Editing a nanobody against a bacterial SnoaL-like protein

A phenylalanine sits beside an arginine on a helix of the target, a bacterial SnoaL-like domain-containing protein. The strands and loops nearby complete a site that mixes further arginines with glycines and nonpolar side chains. The binder is a nanobody, a single antibody domain with three binding loops, CDR1 to CDR3. Every structure and binding effect described here is computed, and none is measured.

Target sequence: MVFQLLWTQAVVDPLGEMVARNFVDHLANRDLDRTTALLSAKVNFDGKVVEGEEARSAFLQRTFAAHPASIRFSRVTVMTGPQAVARFGRPPARLGTLNLDRALVVLARRKIGGLVLVLEEEDRIPGRWRVVALTD

Starting nanobody: QVQLAETGGGLVQPGGARTLSCAASESLSSFSILGWYRQAPGKPRELVAEISSLDVKEYGDSLKGRFTISRDNAANTVNLQMNNLAPEDTALYYCNAIRIRSFSFSAYWGQGTQVTVSS

The predicted pose of the binder on its target:
Amino acid sequence: MVFQLLWTQAVVDPLGEMVARNFVDHLANRDLDRTTALLSAKVNFDGKVVEGEEARSAFLQRTFAAHPASIRFSRVTVMTGPQAVARFGRPPARLGTLNLDRALVVLARRKIGGLVLVLEEEDRIPGRWRVVALTD
Amino acid sequence: QVQLAETGGGLVQPGGARTLSCAASESLSSFSILGWYRQAPGKPRELVAEISSLDVKEYGDSLKGRFTISRDNAANTVNLQMNNLAPEDTALYYCNAIRIRSFSFSAYWGQGTQVTVSS
């Protein structure tokens, strides 16, 4: 906590990191309710925008069905949006328009394959991080 | 199928140096992350170094300064220069490549090359 640097964009917000890691854990444990609770109201699921609690929950249920065993992530890396752009360039167009200046980008790696998440902070609730995009 | 082939392992004296090389069957520009991992007997596999498509480098704890990752696009290899080697650096060293594209996240591994630092 004392290592937060005021003049760099490279420091990951600790609350945002906690939310990101909790989401990955909930997803790995197939915890539908807790996973859904950390989604934004409008989420880009791999190029498909989904709104509403029932529709988002149904999409997660289909995702769990496509991965019938527990999802195990061997390495989870949380970056700021600027860090991700510096490392990899701009995100794929299918993720729509993202405000990467204030976003977190998560790489959740498996032995074969992985997951990319984007989280944004809701403007009216400081520290209220939510997943706005997910691609697999 | 992507193939990764490590070379450069072998027996090294303490304090010595060695360069590992990983050749890929596809252009290195097609990968988002290239890296080196190692696994000593009885220990988990750990990150040694990785390099992004835009040349951002990351190293395992306490390895920066001794180990340097580089990419040679002309030779289509990712290289690991290791200096001041010690017995605790003895491990099987693996090349890793990650491709992130629309609708896929793929990881590829080499078979590994053994580095042994004898006392």
């Amino acid at each position: 906590m004392v290592f937060q640097l005021l003049w760099t964009q490279a420091v990951v917000d600790p609350l945002g990191e906690m939310v990101a890691r909790n989401f990955v854990d909930h997803l790995a444990n197939r915890d539908l309710d807790r996973t859904t609770a950390l989604l934004s109201a409008k989420v880009n699921f791999d190029g498909k925008v989904v709104e509403g609690e029932e529709a988002r929950s149904a999409f997660l249920q289909r995702t769990f069905a496509a991965h019938p065993a527990s999802i195990r992530f061997s390495r989870v890396t949380v970056m700021t949006g600027p860090q991700a752009v510096a490392r990899f360039g701009r995100p794929p167009a299918r993720l729509g328009t993202l405000n990467l200046d204030r976003a977190l980008v998560v790489l959740a790696r498996r032995k074969i394959g992985g997951l990319v998440l984007v989280l944004e902070e809701e403007d009216r609730i400081p520290g209220r991080w939510r997943v706005v995009a997910l691609t697999d | 199928q992507v193939q990764l082939a490590e070379t450069g392992g072998g027996l090294v004296q303490p304090g010595g140096a060695r360069t590992l090389s990983c050749a890929a069957s596809e252009s290195l520009s097609s990968f988002s992350i290239l890296g080196w991992y190692r696994q000593a007997p009885g220990k988990p596999r750990e990150l040694v170094a990785e390099i992004s498509s835009l040349d951002v480098k990351e190293y395992g704890d306490s390895l920066k300064g001794r180990f340097t990752i580089s990419r040679d696009n002309a030779a289509n290899t990712v290289n690991l220069q290791m200096n001041n080697l010690a017995p605790e650096d003895t491990a099987l060293y693996y090349c890793n490549a990650i491709r992130i594209r629309s609708f896929s996240f793929s990881a590829y591994w080499g078979q590994g090359t053994q580095v042994t630092v004898s006392s």

Numbering runs sequentially along each chain and follows no antibody scheme. At the start, binder I33, S52, L54 and V56 gather around the target helix bearing R87 and F88. Binder E50 and E58 form salt bridges with target arginines, while CDR3 reaches target D46, R94, R109, G113 and G114. Each trial edits the best nanobody so far, called the incumbent, and is compared with it.

Trial 1 changes S to T at position 53 and I to L at position 98. In CDR2, S53 grazes target R87 and F88, while I98 in CDR3 rests against target R109. The variant is predicted to bind less strongly, and both edits are dropped. It has no reliable modelled placement, so contacts cannot explain the cost of these conservative changes.

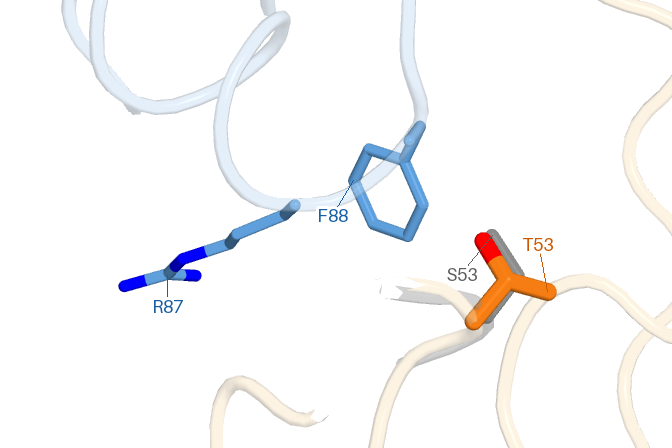
S to T at position 53 is overlaid on the earlier pose near target R87 and F88, with the old side chain gray, the new one orange and target residues blue. Each close-up shows one of several predicted models, with close polar atoms joined by dashes; the description keeps to bonds found in a majority of the models.

Trial 2 changes E to D at position 50 and S to K at position 104. E50 in CDR2 forms salt bridges with target R75 and R109, and S104 in CDR3 brushes target D136. Predicted affinity goes down, and the incumbent stays. The new pose is uncertain. A shorter acid may reach the arginines poorly, or lysine may be unwelcome near so much positive charge.

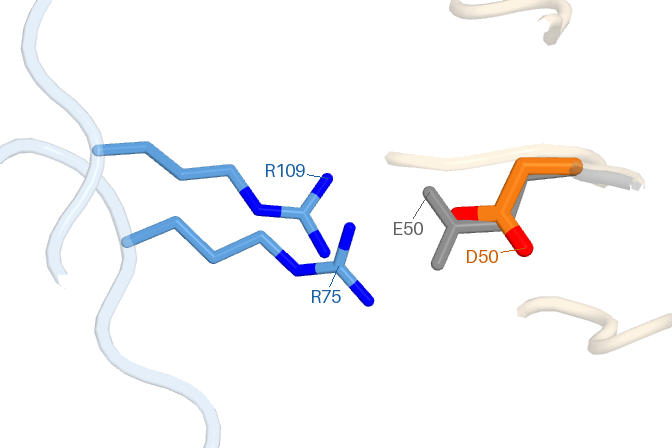
E to D at position 50 is overlaid on the earlier pose beside target R75 and R109.

Trial 3 changes I to L at position 98 and F to L at position 103, both in CDR3. I98 contacts target R109, and F103 lies against target D46 and R94. Scoring the pair suggests poorer predicted binding, and it is set aside without a dependable pose. Both variants containing binder L98 have now lost ground, which casts suspicion on that edit without isolating it.

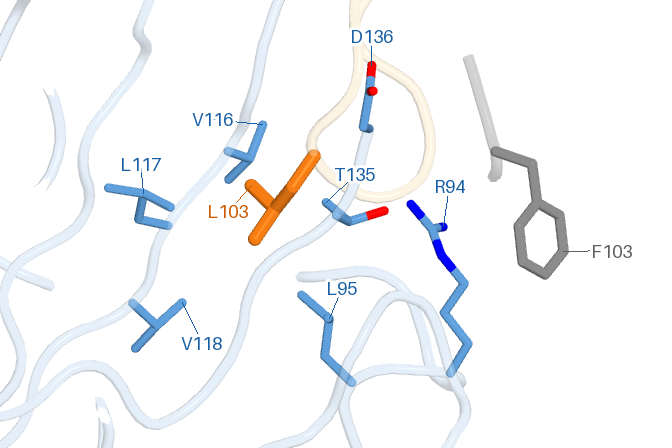
F to L at position 103 is overlaid on the earlier pose among target residues including R94, L95, V116 and T135.

Trial 4 changes S to N at position 52. This CDR2 serine fits against target R87 and F88 and hydrogen bonds to the R87 backbone. The variant is expected to bind less strongly, so serine remains. No clear pose emerges, but the larger amide plausibly fits badly where a small hydroxyl meets the helix.

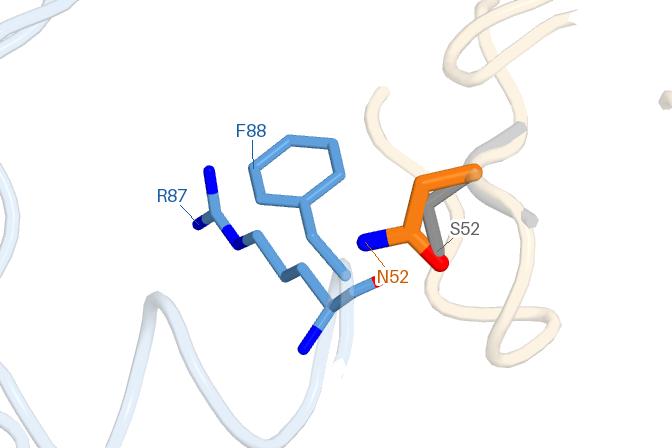
S to N at position 52 is overlaid on the earlier pose beside target R87 and F88.

Trial 5 changes S to F at position 104 and S to H at position 106. Within CDR3, S104 only skims target D136, and S106 has no consistent partner. Predicted affinity falls, and both serines stay. Their sparse contacts do not explain the loss, and the variant cannot be placed reliably.

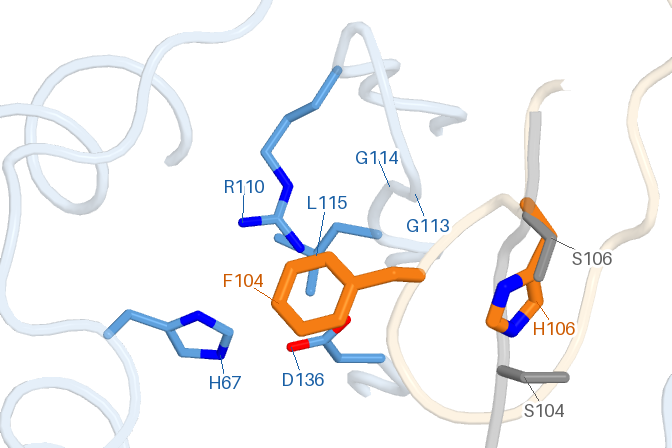
S to F at position 104 and S to H at position 106 are overlaid on the earlier pose near target H67, R110, L115 and D136.

Trial 6 changes L to Y at position 54 and F to R at position 105. L54 in CDR2 covers target A86, R87 and F88 and shares a backbone hydrogen bond with R87. F105 in CDR3 lies over target R109, G113 and G114. Scoring these edits points to poorer modelled binding, and neither is kept. The pose is unresolved, although repulsion between the new arginine and target R109 is one possible cause.

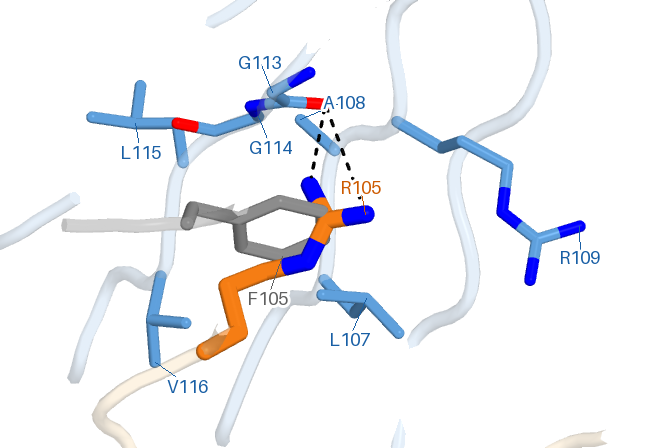
F to R at position 105 is shown with target L107, R109 and G113 through V116.

Trial 7 changes S to G at position 102 and F to L at position 103. S102 in CDR3 touches and hydrogen bonds to target R94, while F103 contacts target D46 and R94. The variant is predicted to bind more strongly and becomes the incumbent.

G102 only brushes target P92, R94 and L95, but L103 settles against target L95, V116, A133 and T135, a largely nonpolar patch suited to leucine. The same leucine appears in the unsuccessful trial 3, so context matters. Glycine may let the loop bend toward the patch, or the earlier edit at position 98 may have masked a benefit.

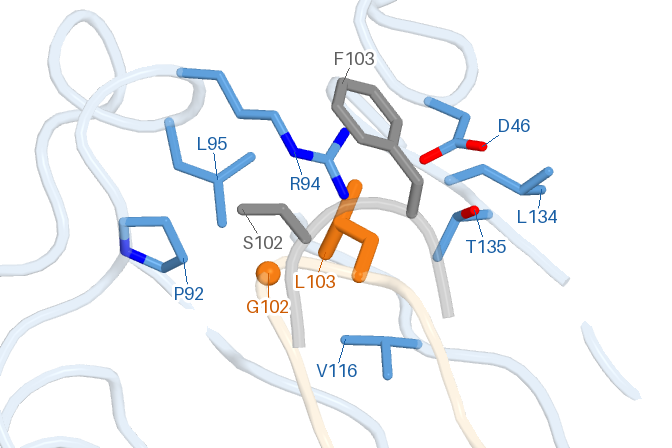
S to G at position 102 and F to L at position 103 appear near target R94, L95, V116 and T135, with the old binder overlaid on the new pose.

Trial 8 changes I to D at position 33 and F to E at position 105. I33 in CDR1 leans on target F88, and F105 now contacts target V116 as well as R109, G113 and G114. Predicted affinity drops sharply, and the incumbent stands. No trustworthy pose results. Both edits put charge where nonpolar side chains lay, and stripping water from those charges is likely to be costly.

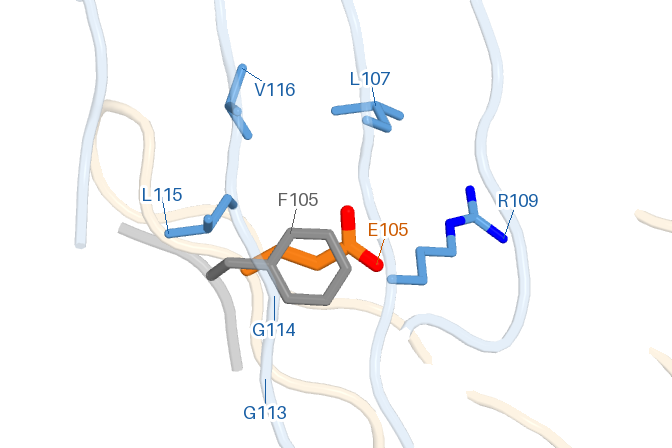
F to E at position 105 is shown with target L107, R109 and G113 through V116.

Trial 9 changes S to D at position 52 and S to M at position 53. S52 hydrogen bonds to the backbone of target R87, while S53 lightly touches target R87 and F88. Scoring the pair suggests much poorer predicted binding, and it is discarded. The new contacts are uncertain. Aspartate cannot donate serine's hydrogen bond, which may matter, but methionine could also contribute.

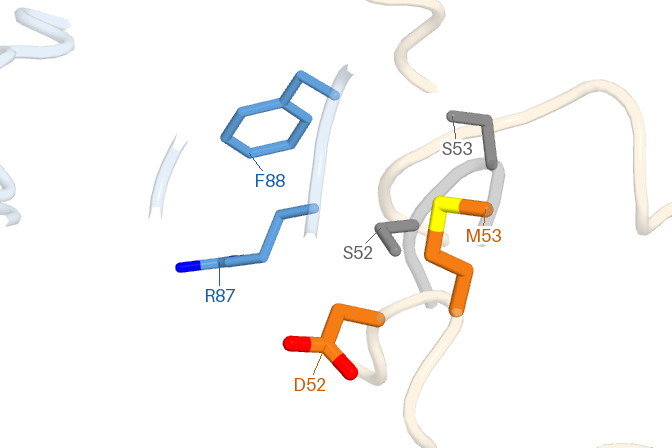
S to D at position 52 and S to M at position 53 are shown beside target R87 and F88.

Trial 10 changes L to M at position 54 and F to R at position 105. L54 sits against target R87 and F88, and F105 spans target R109, G113, G114 and V116. The variant is predicted to bind far less strongly and is rejected, with no settled pose. Every charged replacement of F105 has accompanied a loss, suggesting a need for nonpolar surface there, although each comes with another edit.

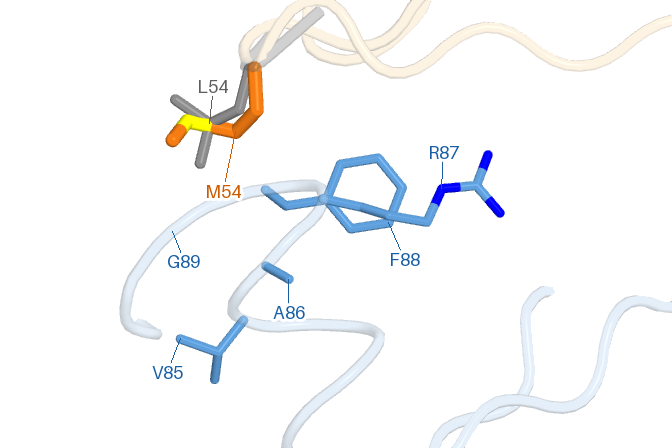
L to M at position 54 is overlaid on the earlier pose along target V85 through G89.

Trial 11 changes S to A at position 32 and I to G at position 100. S32 in CDR1 contacts target F88, and I100 in CDR3 contacts target L107. Predicted affinity falls steeply, and neither edit survives. The geometry is uncertain, but glycine removes a nonpolar side chain and may also loosen the loop.

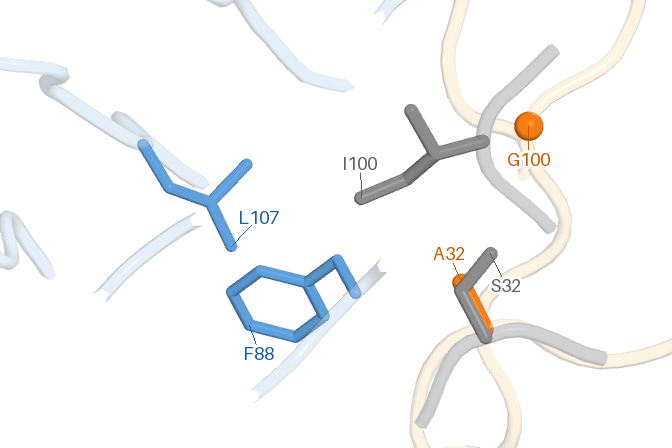
S to A at position 32 and I to G at position 100 are shown with target F88 and L107.

Trial 12 changes S to N at position 32 and A to I at position 107. S32 rests on target F88, while A107 in CDR3 scarcely reaches target K111 and G113. Scoring these edits points to better modelled binding, and both pass into the incumbent.

N32 only grazes target F88. Binder I107 lies against target R109, I112 and G113 and makes a backbone hydrogen bond with I112. Further backbone bonds join binder L103 to target V116 and binder F105 to target G114, and F105 gains contact with target L115. Binder I100 loses its contact with target L107, while framework R45 is no longer close to the like-charged target K111. The alternating bonds suggest that CDR3 pairs with the target as a strand, a shape that beta-branched isoleucine favors, although neither edit is tested alone.

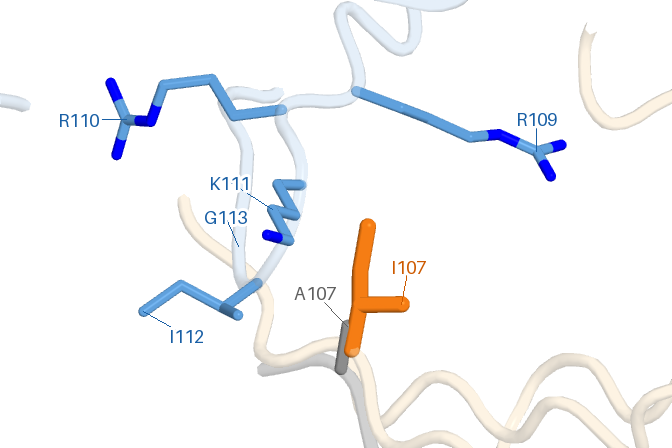
A to I at position 107 is shown beside target R109 through G113.

Trial 13 changes S to N at position 29 and L to G at position 54. S29 in CDR1 has no lasting target contact, whereas L54 covers target R87 and F88. The variant is expected to bind much less strongly and is dropped. Its placement is unclear, but losing leucine's surface against the helix seems the likelier cause.

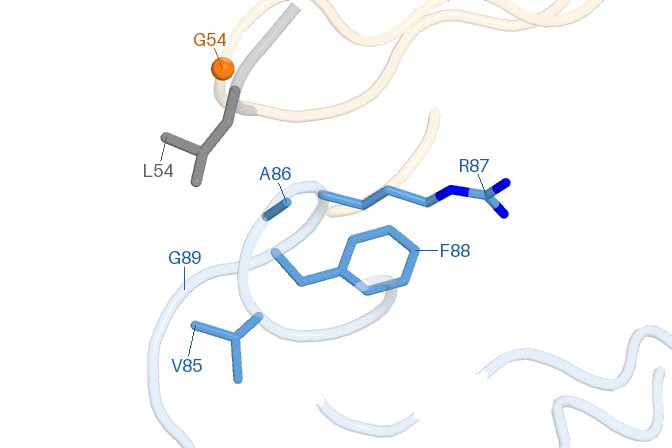
L to G at position 54 is overlaid on the earlier pose along target V85 through G89.

Trial 14 changes S to D at position 52 and I to Q at position 107. S52 bonds to the backbone of target R87, and I107 contacts target R109, I112 and G113. Predicted affinity goes down greatly, and the incumbent holds. No firm pose is available. A third loss involving position 52 suggests a preference for serine, though glutamine may also weaken the CDR3 pairing.

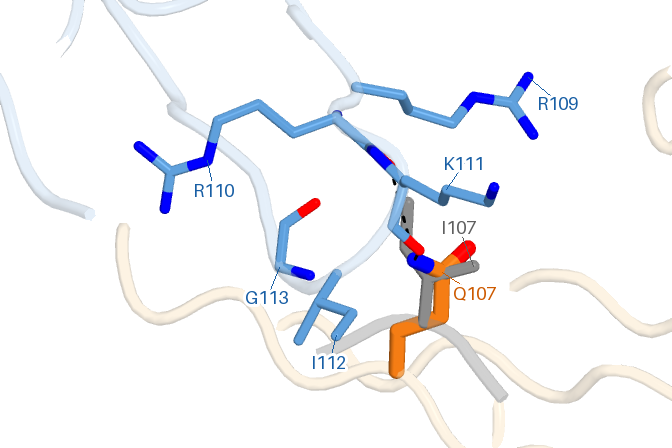
I to Q at position 107 is shown beside target R109 through G113.

Trial 15 changes L to N at position 54 and G to A at position 102. L54 contacts target R87 and F88, while G102 skims target D46, P92, R94, L95 and V116. Scoring the pair suggests far poorer predicted binding, and it is not retained. Without a reliable pose, two explanations remain open: polar asparagine may suit the helix poorly, or alanine may restrict a bend that glycine allows.

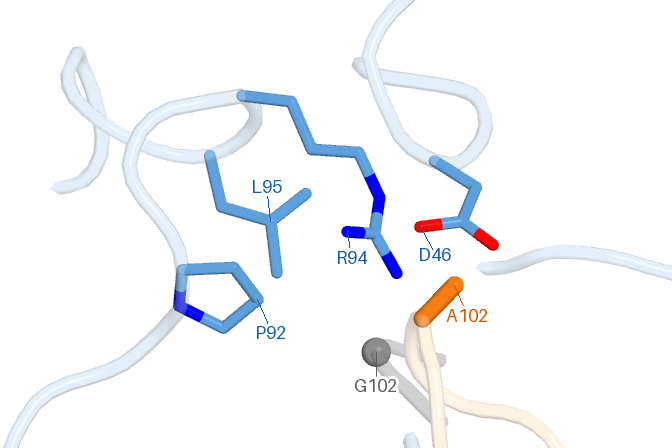
G to A at position 102 is overlaid on the earlier pose near target D46, P92, R94 and L95.

Trial 16 changes L to Y at position 103. The leucine nestles among target D46, L95, V116, A133, L134 and T135, with its backbone bonded to V116. The variant is predicted to bind less strongly, so leucine stays. Tyrosine reaches target L98 and gains a hydrogen bond with target T135, but loses the L134 contact and the V116 backbone bond. Its larger ring may push the paired backbones apart.

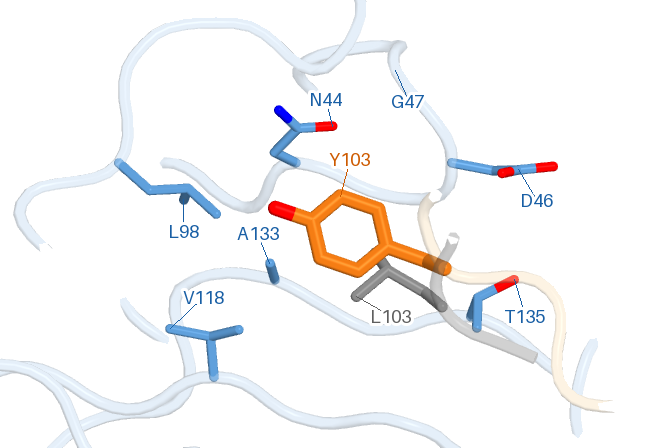
L to Y at position 103 is shown among target residues including D46, L98, A133 and T135.

Trial 17 changes I to F at position 100. In the incumbent, this isoleucine makes only glancing contact with target V116. Predicted affinity rises greatly, and the edit is kept. F100 lies against both target F88 and target L107. The ring probably fills a nonpolar space between helix and strand that isoleucine fills poorly and glycine would leave empty.

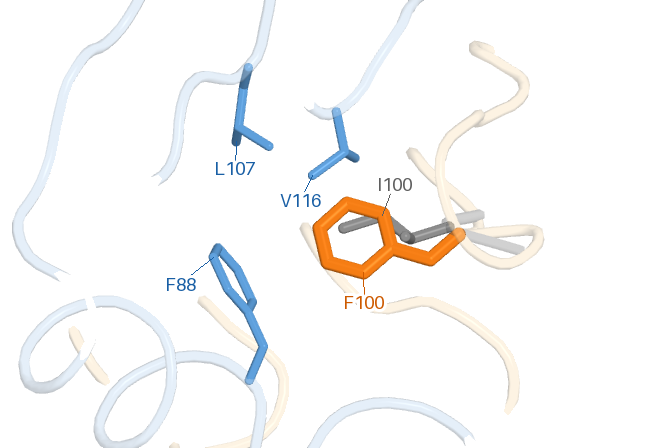
I to F at position 100 is shown with target F88, L107 and V116.

The best design overall comes from trial 17 and carries N32, F100, G102, L103 and I107. Its interface is modelled with confidence, and it is predicted to bind far better than the starting nanobody.

Final nanobody: QVQLAETGGGLVQPGGARTLSCAASESLSSFNILGWYRQAPGKPRELVAEISSLDVKEYGDSLKGRFTISRDNAANTVNLQMNNLAPEDTALYYCNAIRFRGLSFSIYWGQGTQVTVSS

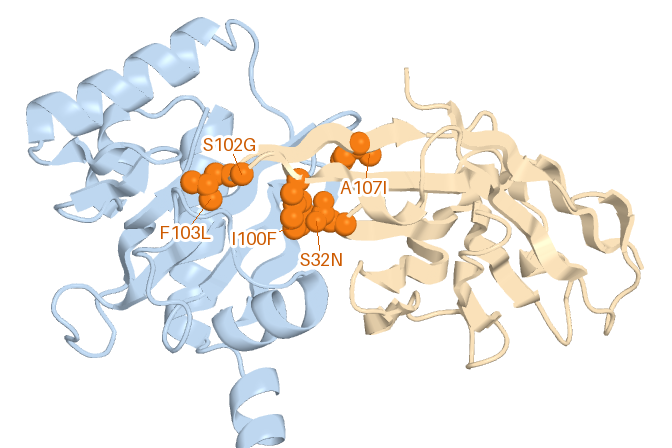
The final complex shows the target in pale blue and the binder in pale orange, with side chains that differ from the start as orange spheres.

At the target helix bearing R87 and F88, the predictions favor nonpolar binder residues at positions 33 and 54, a small hydrogen-bonding serine at 52, and a phenylalanine at 100 that also reaches target L107. Binder Y37, E50 and E58 supply polar partners for target R75, and the first two also engage target R109, although none is tested alone.

Along CDR3, the predictions favor keeping I98 and placing a flexible G102 ahead of nonpolar L103, F105 and I107, whose backbones bond to target V116, G114 and I112. Single edits argue against asparagine at binder position 52 and tyrosine at 103. Paired edits argue, less decisively, against charge at 33, 52 or 105, a shorter acid at 50, and glycine at 54 or 100. Despite the site's many arginines, the predictions favor keeping the existing salt bridges and adding well-fitted nonpolar contact and backbone pairing.